How does a binder grip a surface where opposite charges sit among aromatic and oily side chains? This site on a MerR family transcriptional regulator from Staphylococcus mixes arginines and glutamates with tyrosines and leucines, so a binder must cover nonpolar patches without leaving charges buried and unpaired. The binder here is a nanobody. All structures and binding effects described come from computation, not experiment.

Target sequence: MKQQFNPKDIANITGVSTRTLHYYHEIGLLIPNQVYEQGYRSYNMENLIKLQHILFLRALELTLEEIKQYFESTINEKIKYSVHVMKLF

Starting nanobody: QVQLQESGGGLVAAGGSLRLSCAASGNIRGKLAMGWYRQAPGKERELVASITYGGSADYADSVKGRFTISRDNAKNTVYLAMASLKPEDTAVYYCAAARESGRVTFEYFEAAVHYWGQGTQVTVSS

A model of the two together, with the target as the first chain:
Amino acid sequence: MKQQFNPKDIANITGVSTRTLHYYHEIGLLIPNQVYEQGYRSYNMENLIKLQHILFLRALELTLEEIKQYFESTINEKIKYSVHVMKLF
Amino acid sequence: QVQLQESGGGLVAAGGSLRLSCAASGNIRGKLAMGWYRQAPGKERELVASITYGGSADYADSVKGRFTISRDNAKNTVYLAMASLKPEDTAVYYCAAARESGRVTFEYFEAAVHYWGQGTQVTVSS
């Protein structure tokens, strides 16, 4: 079973460019499981799941800053946000 | 949601000029950074020019000095003035927009894009 993915693997799976993956790493939004001394990045399954979550939030038109705040918030804050959004409908 | 409508594409002779427009409409929330991509047959889509809501513009090296991006925030419209056109500028040109949250840079514009237009063909004959 493949436990590690290079940036090209992630791009092929998700459609996200390797340039975008580098930016997500640079801003601290998605940090690869491993970065080797030569700058080679390796992503694990947890990274891929988080990336898919990021892409879902992007489809809801959240900005990258809003998505960073979402992941930095507590579970209680996330629950309150979700309830608030549901009430707007 | 938000829709982007391009116009102004067409056939033009080499050395000629063309002006593309892209109007954003719908439920626009916040400030939009906007840009133009192009995709030639068999090539990857590339960012040609971008402009922040505040008017700061950046360009790909291949078009610097020939293309000018501008915007009219009252109309939520971005323009691309293309001069000294070359056959290699032939492509489908796509309008793109991103909700601003901090600075949206040229290098990472694609990562921020929320909305894409349908594209308009520009053909430059030799």

Residues are numbered sequentially along each chain, not by an antibody scheme. The starting nanobody meets the target through its CDR3 loop. Each round makes one substitution in the baseline, the best nanobody so far, and is compared with it.

Round 1: what does Arg99→Glu do? The arginine forms a salt bridge with target Glu66, rests against target Thr63 and hydrogen bonds to the backbone of target Glu61.

Result: Predicted affinity decreases. No reliable binding pose emerges, but repulsion between the new acid and Glu66 is a plausible cause.

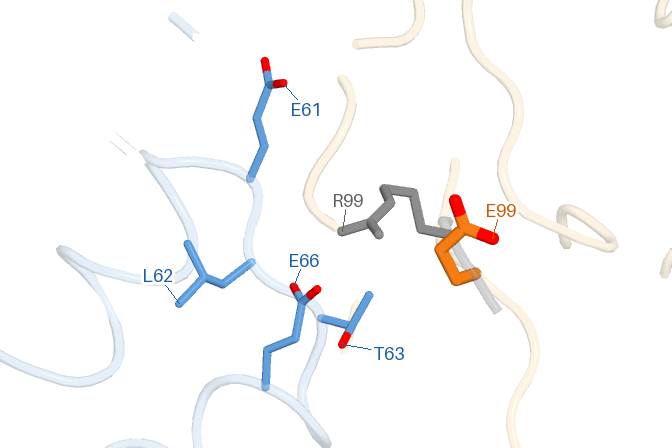
Arg99→Glu, with the old side chain in gray, the new one in orange, and target Glu61, Leu62, Thr63 and Glu66 in blue. The close-ups each come from a single predicted structure, whose polar contacts are dashed; the text follows the consensus of the predictions, so the two can differ.

Round 2: how does Tyr108→Ala fare? The tyrosine lies against the target's Arg19 and Tyr23 and hydrogen bonds to its Glu26.

Result: The variant scores above the baseline and replaces it. Ala108 still touches Tyr23. Elsewhere, nanobody Glu107 meets that ring, Glu110 gains a salt bridge to Arg19, and the Ala111 backbone bonds to target Tyr24, though nanobody His114 loses some contacts. Removing the bulky side chain may let the loop settle differently.

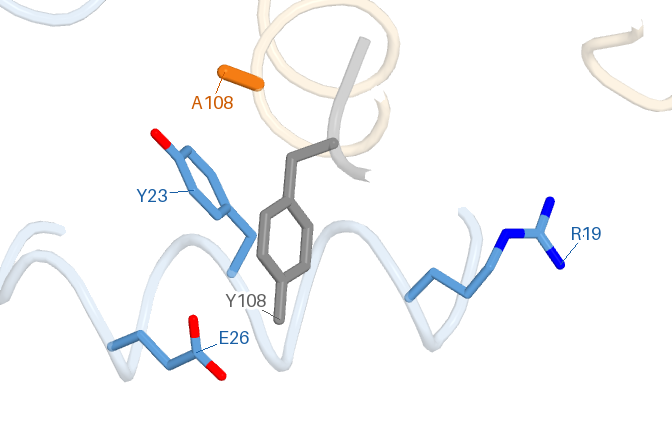
Tyr108→Ala beside target Arg19, Tyr23 and Glu26.

Round 3: what about Ala112→Leu? In the current baseline, this alanine touches target Leu64.

Result: Predicted affinity increases, and the leucine is carried forward. It keeps the Leu64 contact, and its backbone bonds to target Arg58. Nanobody His114 also engages Arg58 and the target's Glu61 backbone, while the Glu107 contact with target Tyr23 and the Ala111 contacts with target Tyr24 disappear. A larger nonpolar group beside Leu64 probably seats the loop better against Arg58.

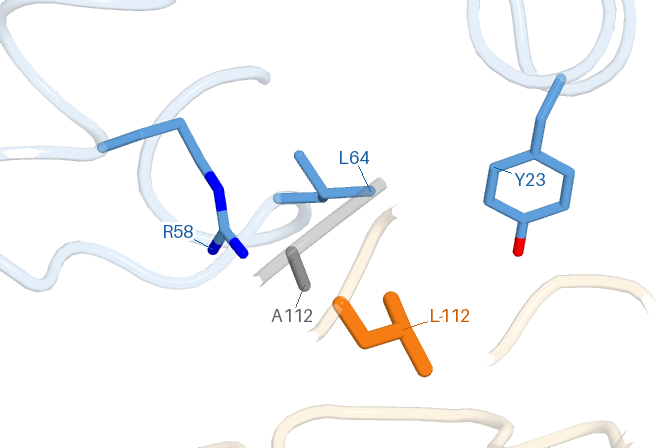
Ala112→Leu with target Tyr23, Arg58 and Leu64.

Round 4: what follows from Tyr115→Asn? The tyrosine leans on target Glu61 and hydrogen bonds to it.

Result: This one scores below the baseline. Asparagine keeps both interactions, and nanobody Val2 and Arg29 gain hydrogen bonds, but His114 loses its bonds to target Arg58 and the backbone of target Glu61 and Leu62. The tyrosine may help position its histidine neighbor.

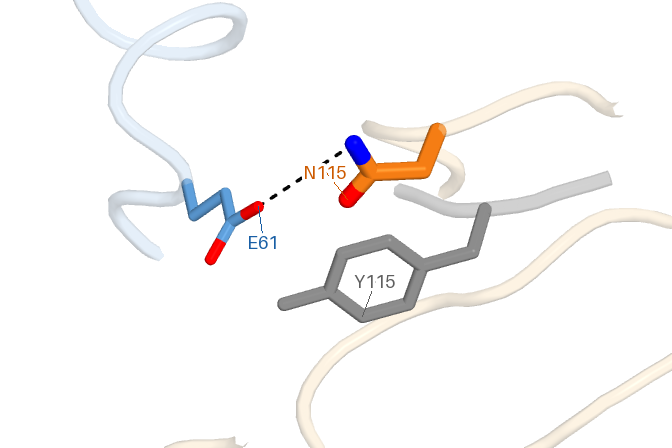
Tyr115→Asn next to target Glu61.

Round 5: how does Glu110→Asp compare? The glutamate hydrogen bonds to target Ser17 and pairs with the charge of target Arg19.

Result: Predicted affinity decreases sharply. Aspartate retains the Ser17 bond, but the salt bridge is missing from this model. One carbon shorter, it may have trouble meeting both partners well.

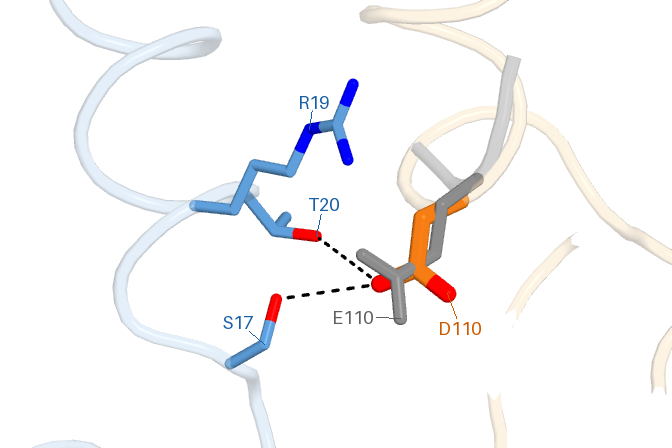
Glu110→Asp near target Ser17, Arg19 and Thr20.

Round 6: what is the effect of Glu100→His? This glutamate only grazes target Thr63.

Result: The design scores below the baseline. Histidine makes the same marginal contact, while neighboring nanobody Ser101 stops resting against Thr63, so the cost may be indirect.

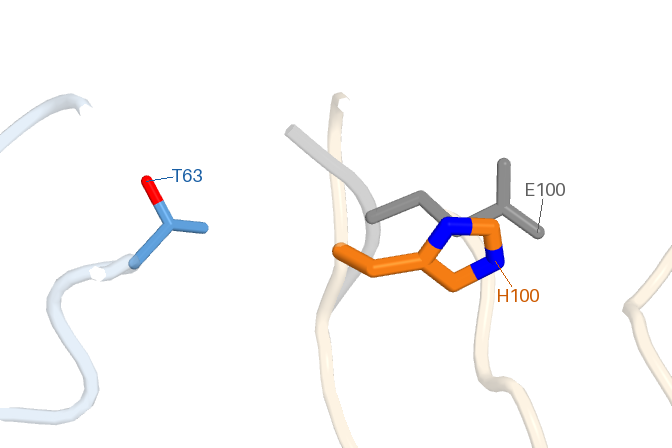
Glu100→His beside target Thr63.

Round 7: what happens with Arg29→Ser, in CDR1? The arginine makes a salt bridge to target Glu61 and touches target Leu88.

Result: There is a large decrease in predicted affinity. Serine has no lasting contact with the target, presumably because it is too short and has no charge to attract Glu61.

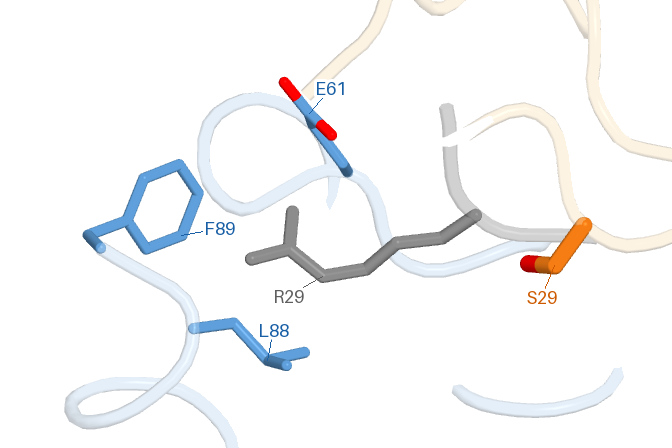
Arg29→Ser with target Glu61, Leu88 and Phe89.

Round 8: where does Gly102→Arg land? The glycine just brushes target Glu65.

Result: It scores below the baseline. Despite the nearby acid, arginine finds no stable partner, and hydrogen bonds from nanobody Ser101 to target Thr63 and from His114 to the target's Glu61 backbone are lost. The loop may need glycine's flexibility here.

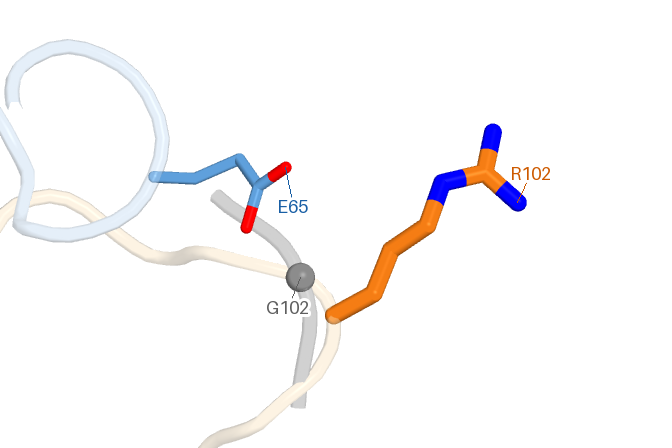
Gly102→Arg near target Glu65.

Round 9: what does Thr105→Pro change? The threonine has no consistent contact with the target.

Result: Predicted affinity increases, so Pro105 joins Ala108 and Leu112 in the baseline. Proline lies against target Tyr23, although nanobody Ala111 leaves that ring and Ser101 loses its bond to target Thr63. Proline pairs well with aromatic rings and stiffens loops, and either property could explain the gain.

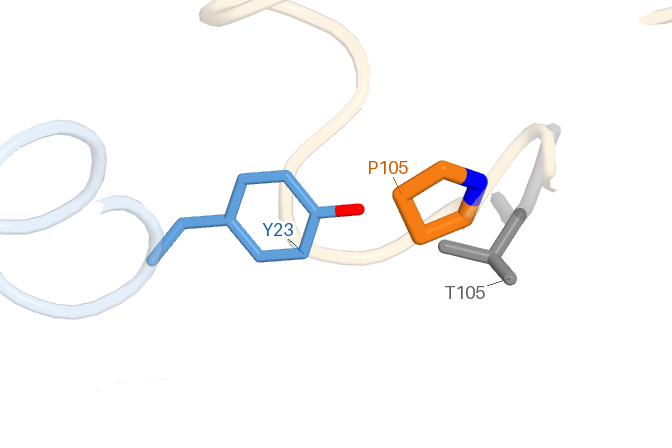
Thr105→Pro beside target Tyr23.

Round 10: how does the site respond to Glu110→Arg? The glutamate's target partners are still Ser17 and Arg19.

Result: The variant scores far below the baseline. The new arginine holds no steady contact, and the backbones of nanobody Ala111 and Val113 release target Arg58. Nanobody Glu100 picks up contacts, including a salt bridge to Arg58. Repulsion from Arg19 probably displaces the loop.

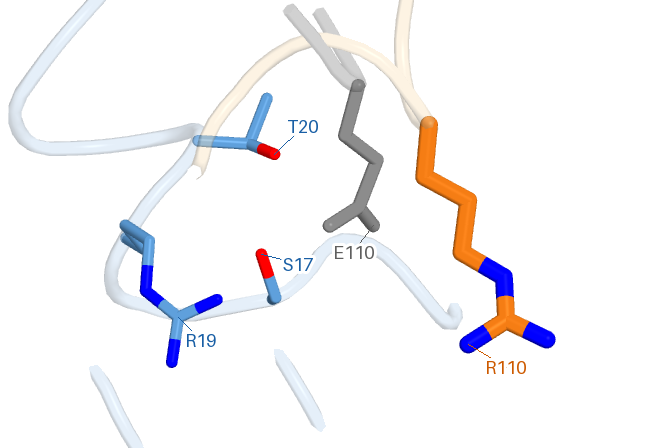
Glu110→Arg with target Ser17, Arg19 and Thr20.

Round 11: what comes of Ala111→Met? The alanine sits against target Thr20, with its backbone bonded to target Arg58.

Result: Predicted affinity decreases greatly, and the complex cannot be modelled with confidence. Methionine likely needs more room than this spot against the target helix offers.

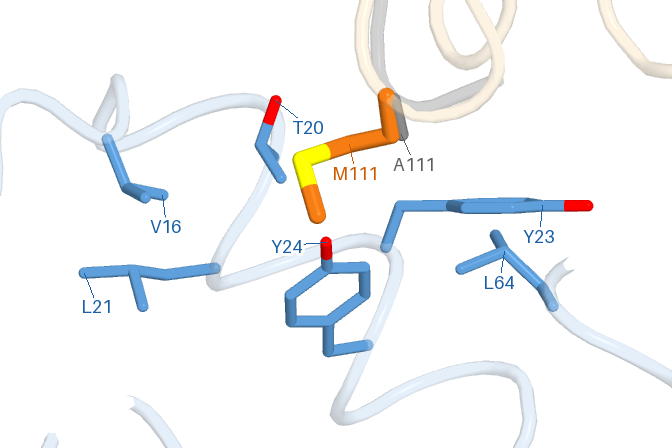
Ala111→Met laid onto the baseline pose, among target Val16, Thr20, Leu21, Tyr23, Tyr24 and Leu64.

Round 12: how does Arg99→Lys perform? The arginine still engages the target's Glu66, Thr63 and Glu61 backbone.

Result: Lysine scores below arginine, keeping only the backbone bond. Nanobody Ser101 regains its bond to Thr63, but Arg29 loses its salt bridge to Glu61. Positive charge alone seems insufficient, perhaps because arginine's broad tip can serve several partners at once.

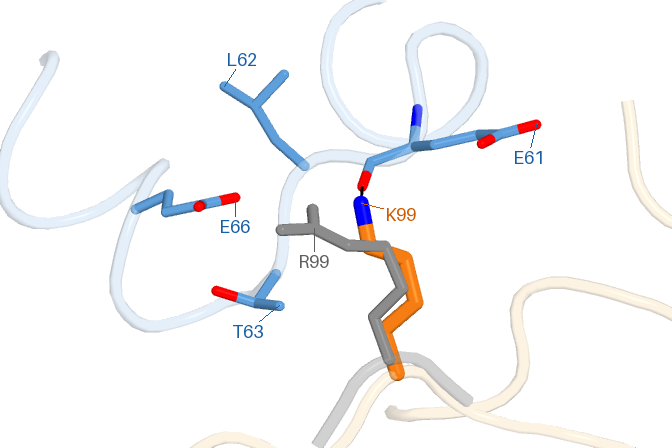
Arg99→Lys near target Glu61, Leu62, Thr63 and Glu66.

Round 13: what does Glu110→Asp do with Pro105 present? The glutamate again starts out bonded to target Ser17 and paired with target Arg19.

Result: Predicted affinity decreases. This time aspartate keeps both interactions, so the contacts alone do not explain the loss. Its shorter reach may impose a less favorable geometry.

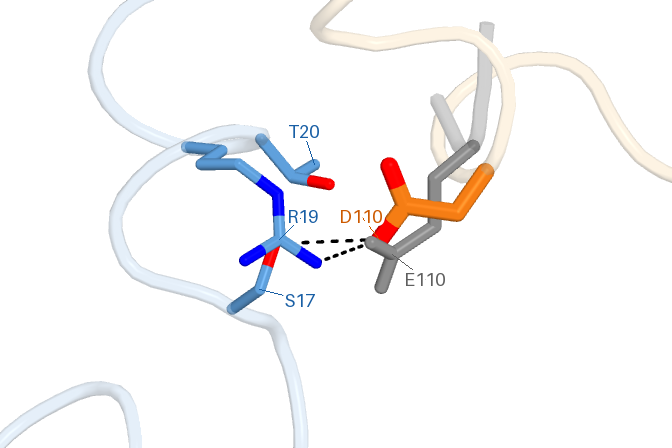
Glu110→Asp alongside target Ser17, Arg19 and Thr20.

Round 14: what about Leu112→Asn? In this baseline, the leucine's steady contact is its backbone bond to target Arg58.

Result: The substitution scores below the baseline. Asparagine keeps that bond and touches target Leu64, and nanobody Ser101 and His114 gain contacts, so no lost interaction accounts for the drop. Placing a polar amide beside oily Leu64 may be costly.

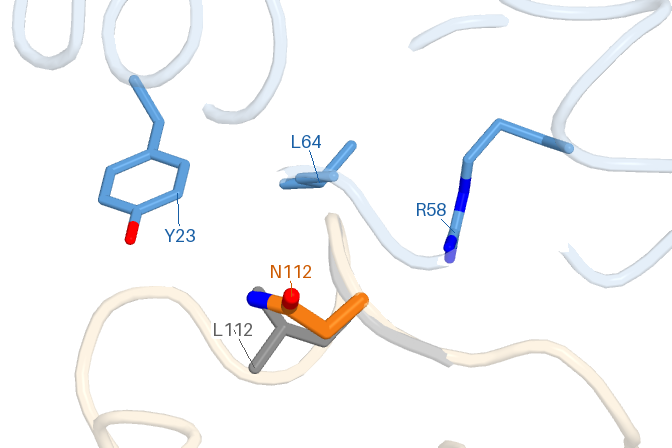
Leu112→Asn with target Tyr23, Arg58 and Leu64.

Round 15: how does Arg103→Pro fare? The arginine forms a salt bridge with target Glu26.

Result: Predicted affinity is essentially unchanged, and the baseline keeps Arg103. Proline gives up the bridge and only skims target Glu65, while nanobody Ser101 regains its bond to target Thr63. Either the bridge contributes little or other changes offset its loss.

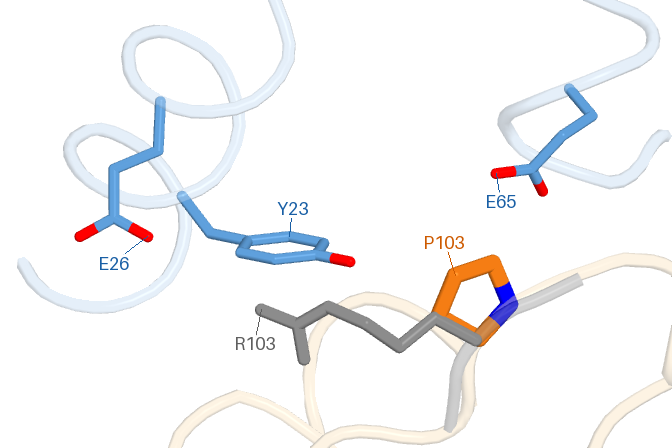
Arg103→Pro near target Tyr23, Glu26 and Glu65.

Round 16: what does Arg99→Glu do in the present baseline? The arginine pairs with target Glu66, touches target Thr63 and bonds to the target's Glu61 backbone.

Result: The design scores far below the baseline. Glutamate keeps only the Thr63 contact, and nanobody His114 also loses its bond to the Glu61 backbone. This acidic stretch of the target appears to disfavor a negative charge at position 99.

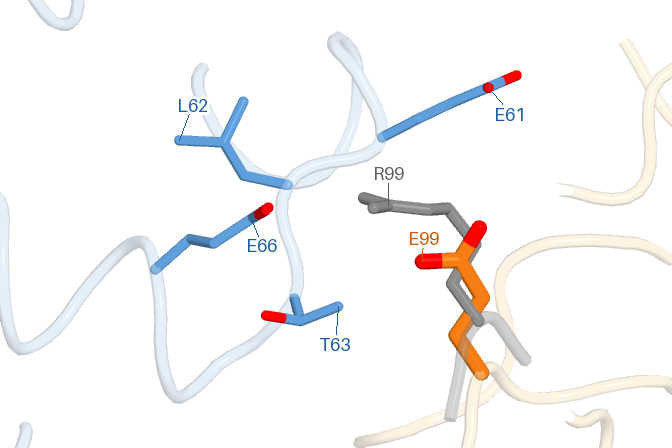
Arg99→Glu beside target Glu61, Leu62, Thr63 and Glu66.

Round 17: what is the effect of Ala111→Leu? The alanine contacts target Thr20 and, through its backbone, target Arg58.

Result: Predicted affinity decreases steeply, with no trustworthy pose. As with methionine, crowding is the likely cause, though there are no contacts to confirm it.

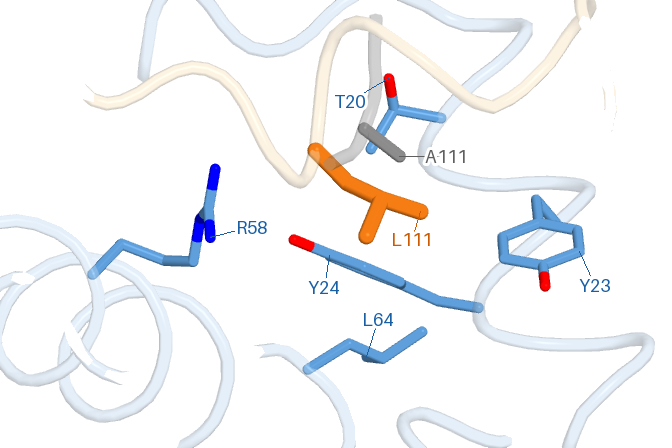
Ala111→Leu laid onto the baseline pose, among target Thr20, Tyr23, Tyr24, Arg58 and Leu64.

The best design overall carries Thr105→Pro + Tyr108→Ala + Ala112→Leu. It scores far above the starting nanobody, and its interface is predicted with moderate confidence.

Final nanobody: QVQLQESGGGLVAAGGSLRLSCAASGNIRGKLAMGWYRQAPGKERELVASITYGGSADYADSVKGRFTISRDNAKNTVYLAMASLKPEDTAVYYCAAARESGRVPFEAFEALVHYWGQGTQVTVSS

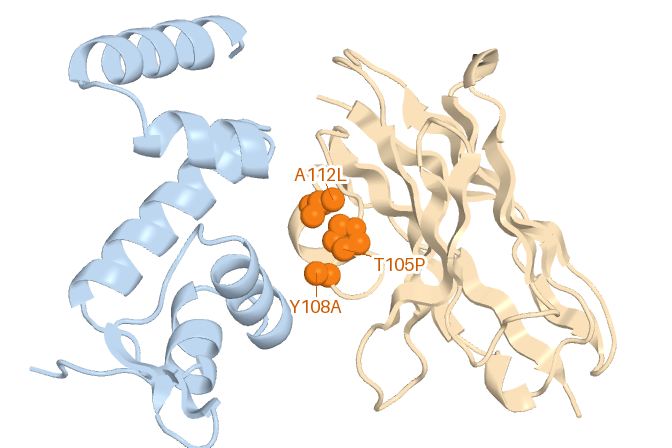
The final complex, with the target in pale blue, the nanobody in pale orange and the substituted side chains as orange spheres.

For this target, the predictions favor a CDR3 whose backbone at positions 111 to 113 hydrogen bonds to target Arg58, with His114 and Tyr115 alongside engaging target Glu61. Around that core they favor long, complementary charged side chains: Arg99 for target Glu66, Arg29 for target Glu61, and Glu110 for target Arg19 and Ser17. The bridge from Arg103 to target Glu26 looks dispensable.

The preferred nonpolar side chains depend on the space available: compact Pro105 and Ala108 against target Tyr23, small Ala111 against target Thr20, and the larger Leu112 near target Leu64. The predictions argue against reversing the charge or shortening the side chain at 99 or 110, trading Arg29 for serine, adding bulk at 111 or 102, and placing histidine at 100 or asparagine at 112 or 115.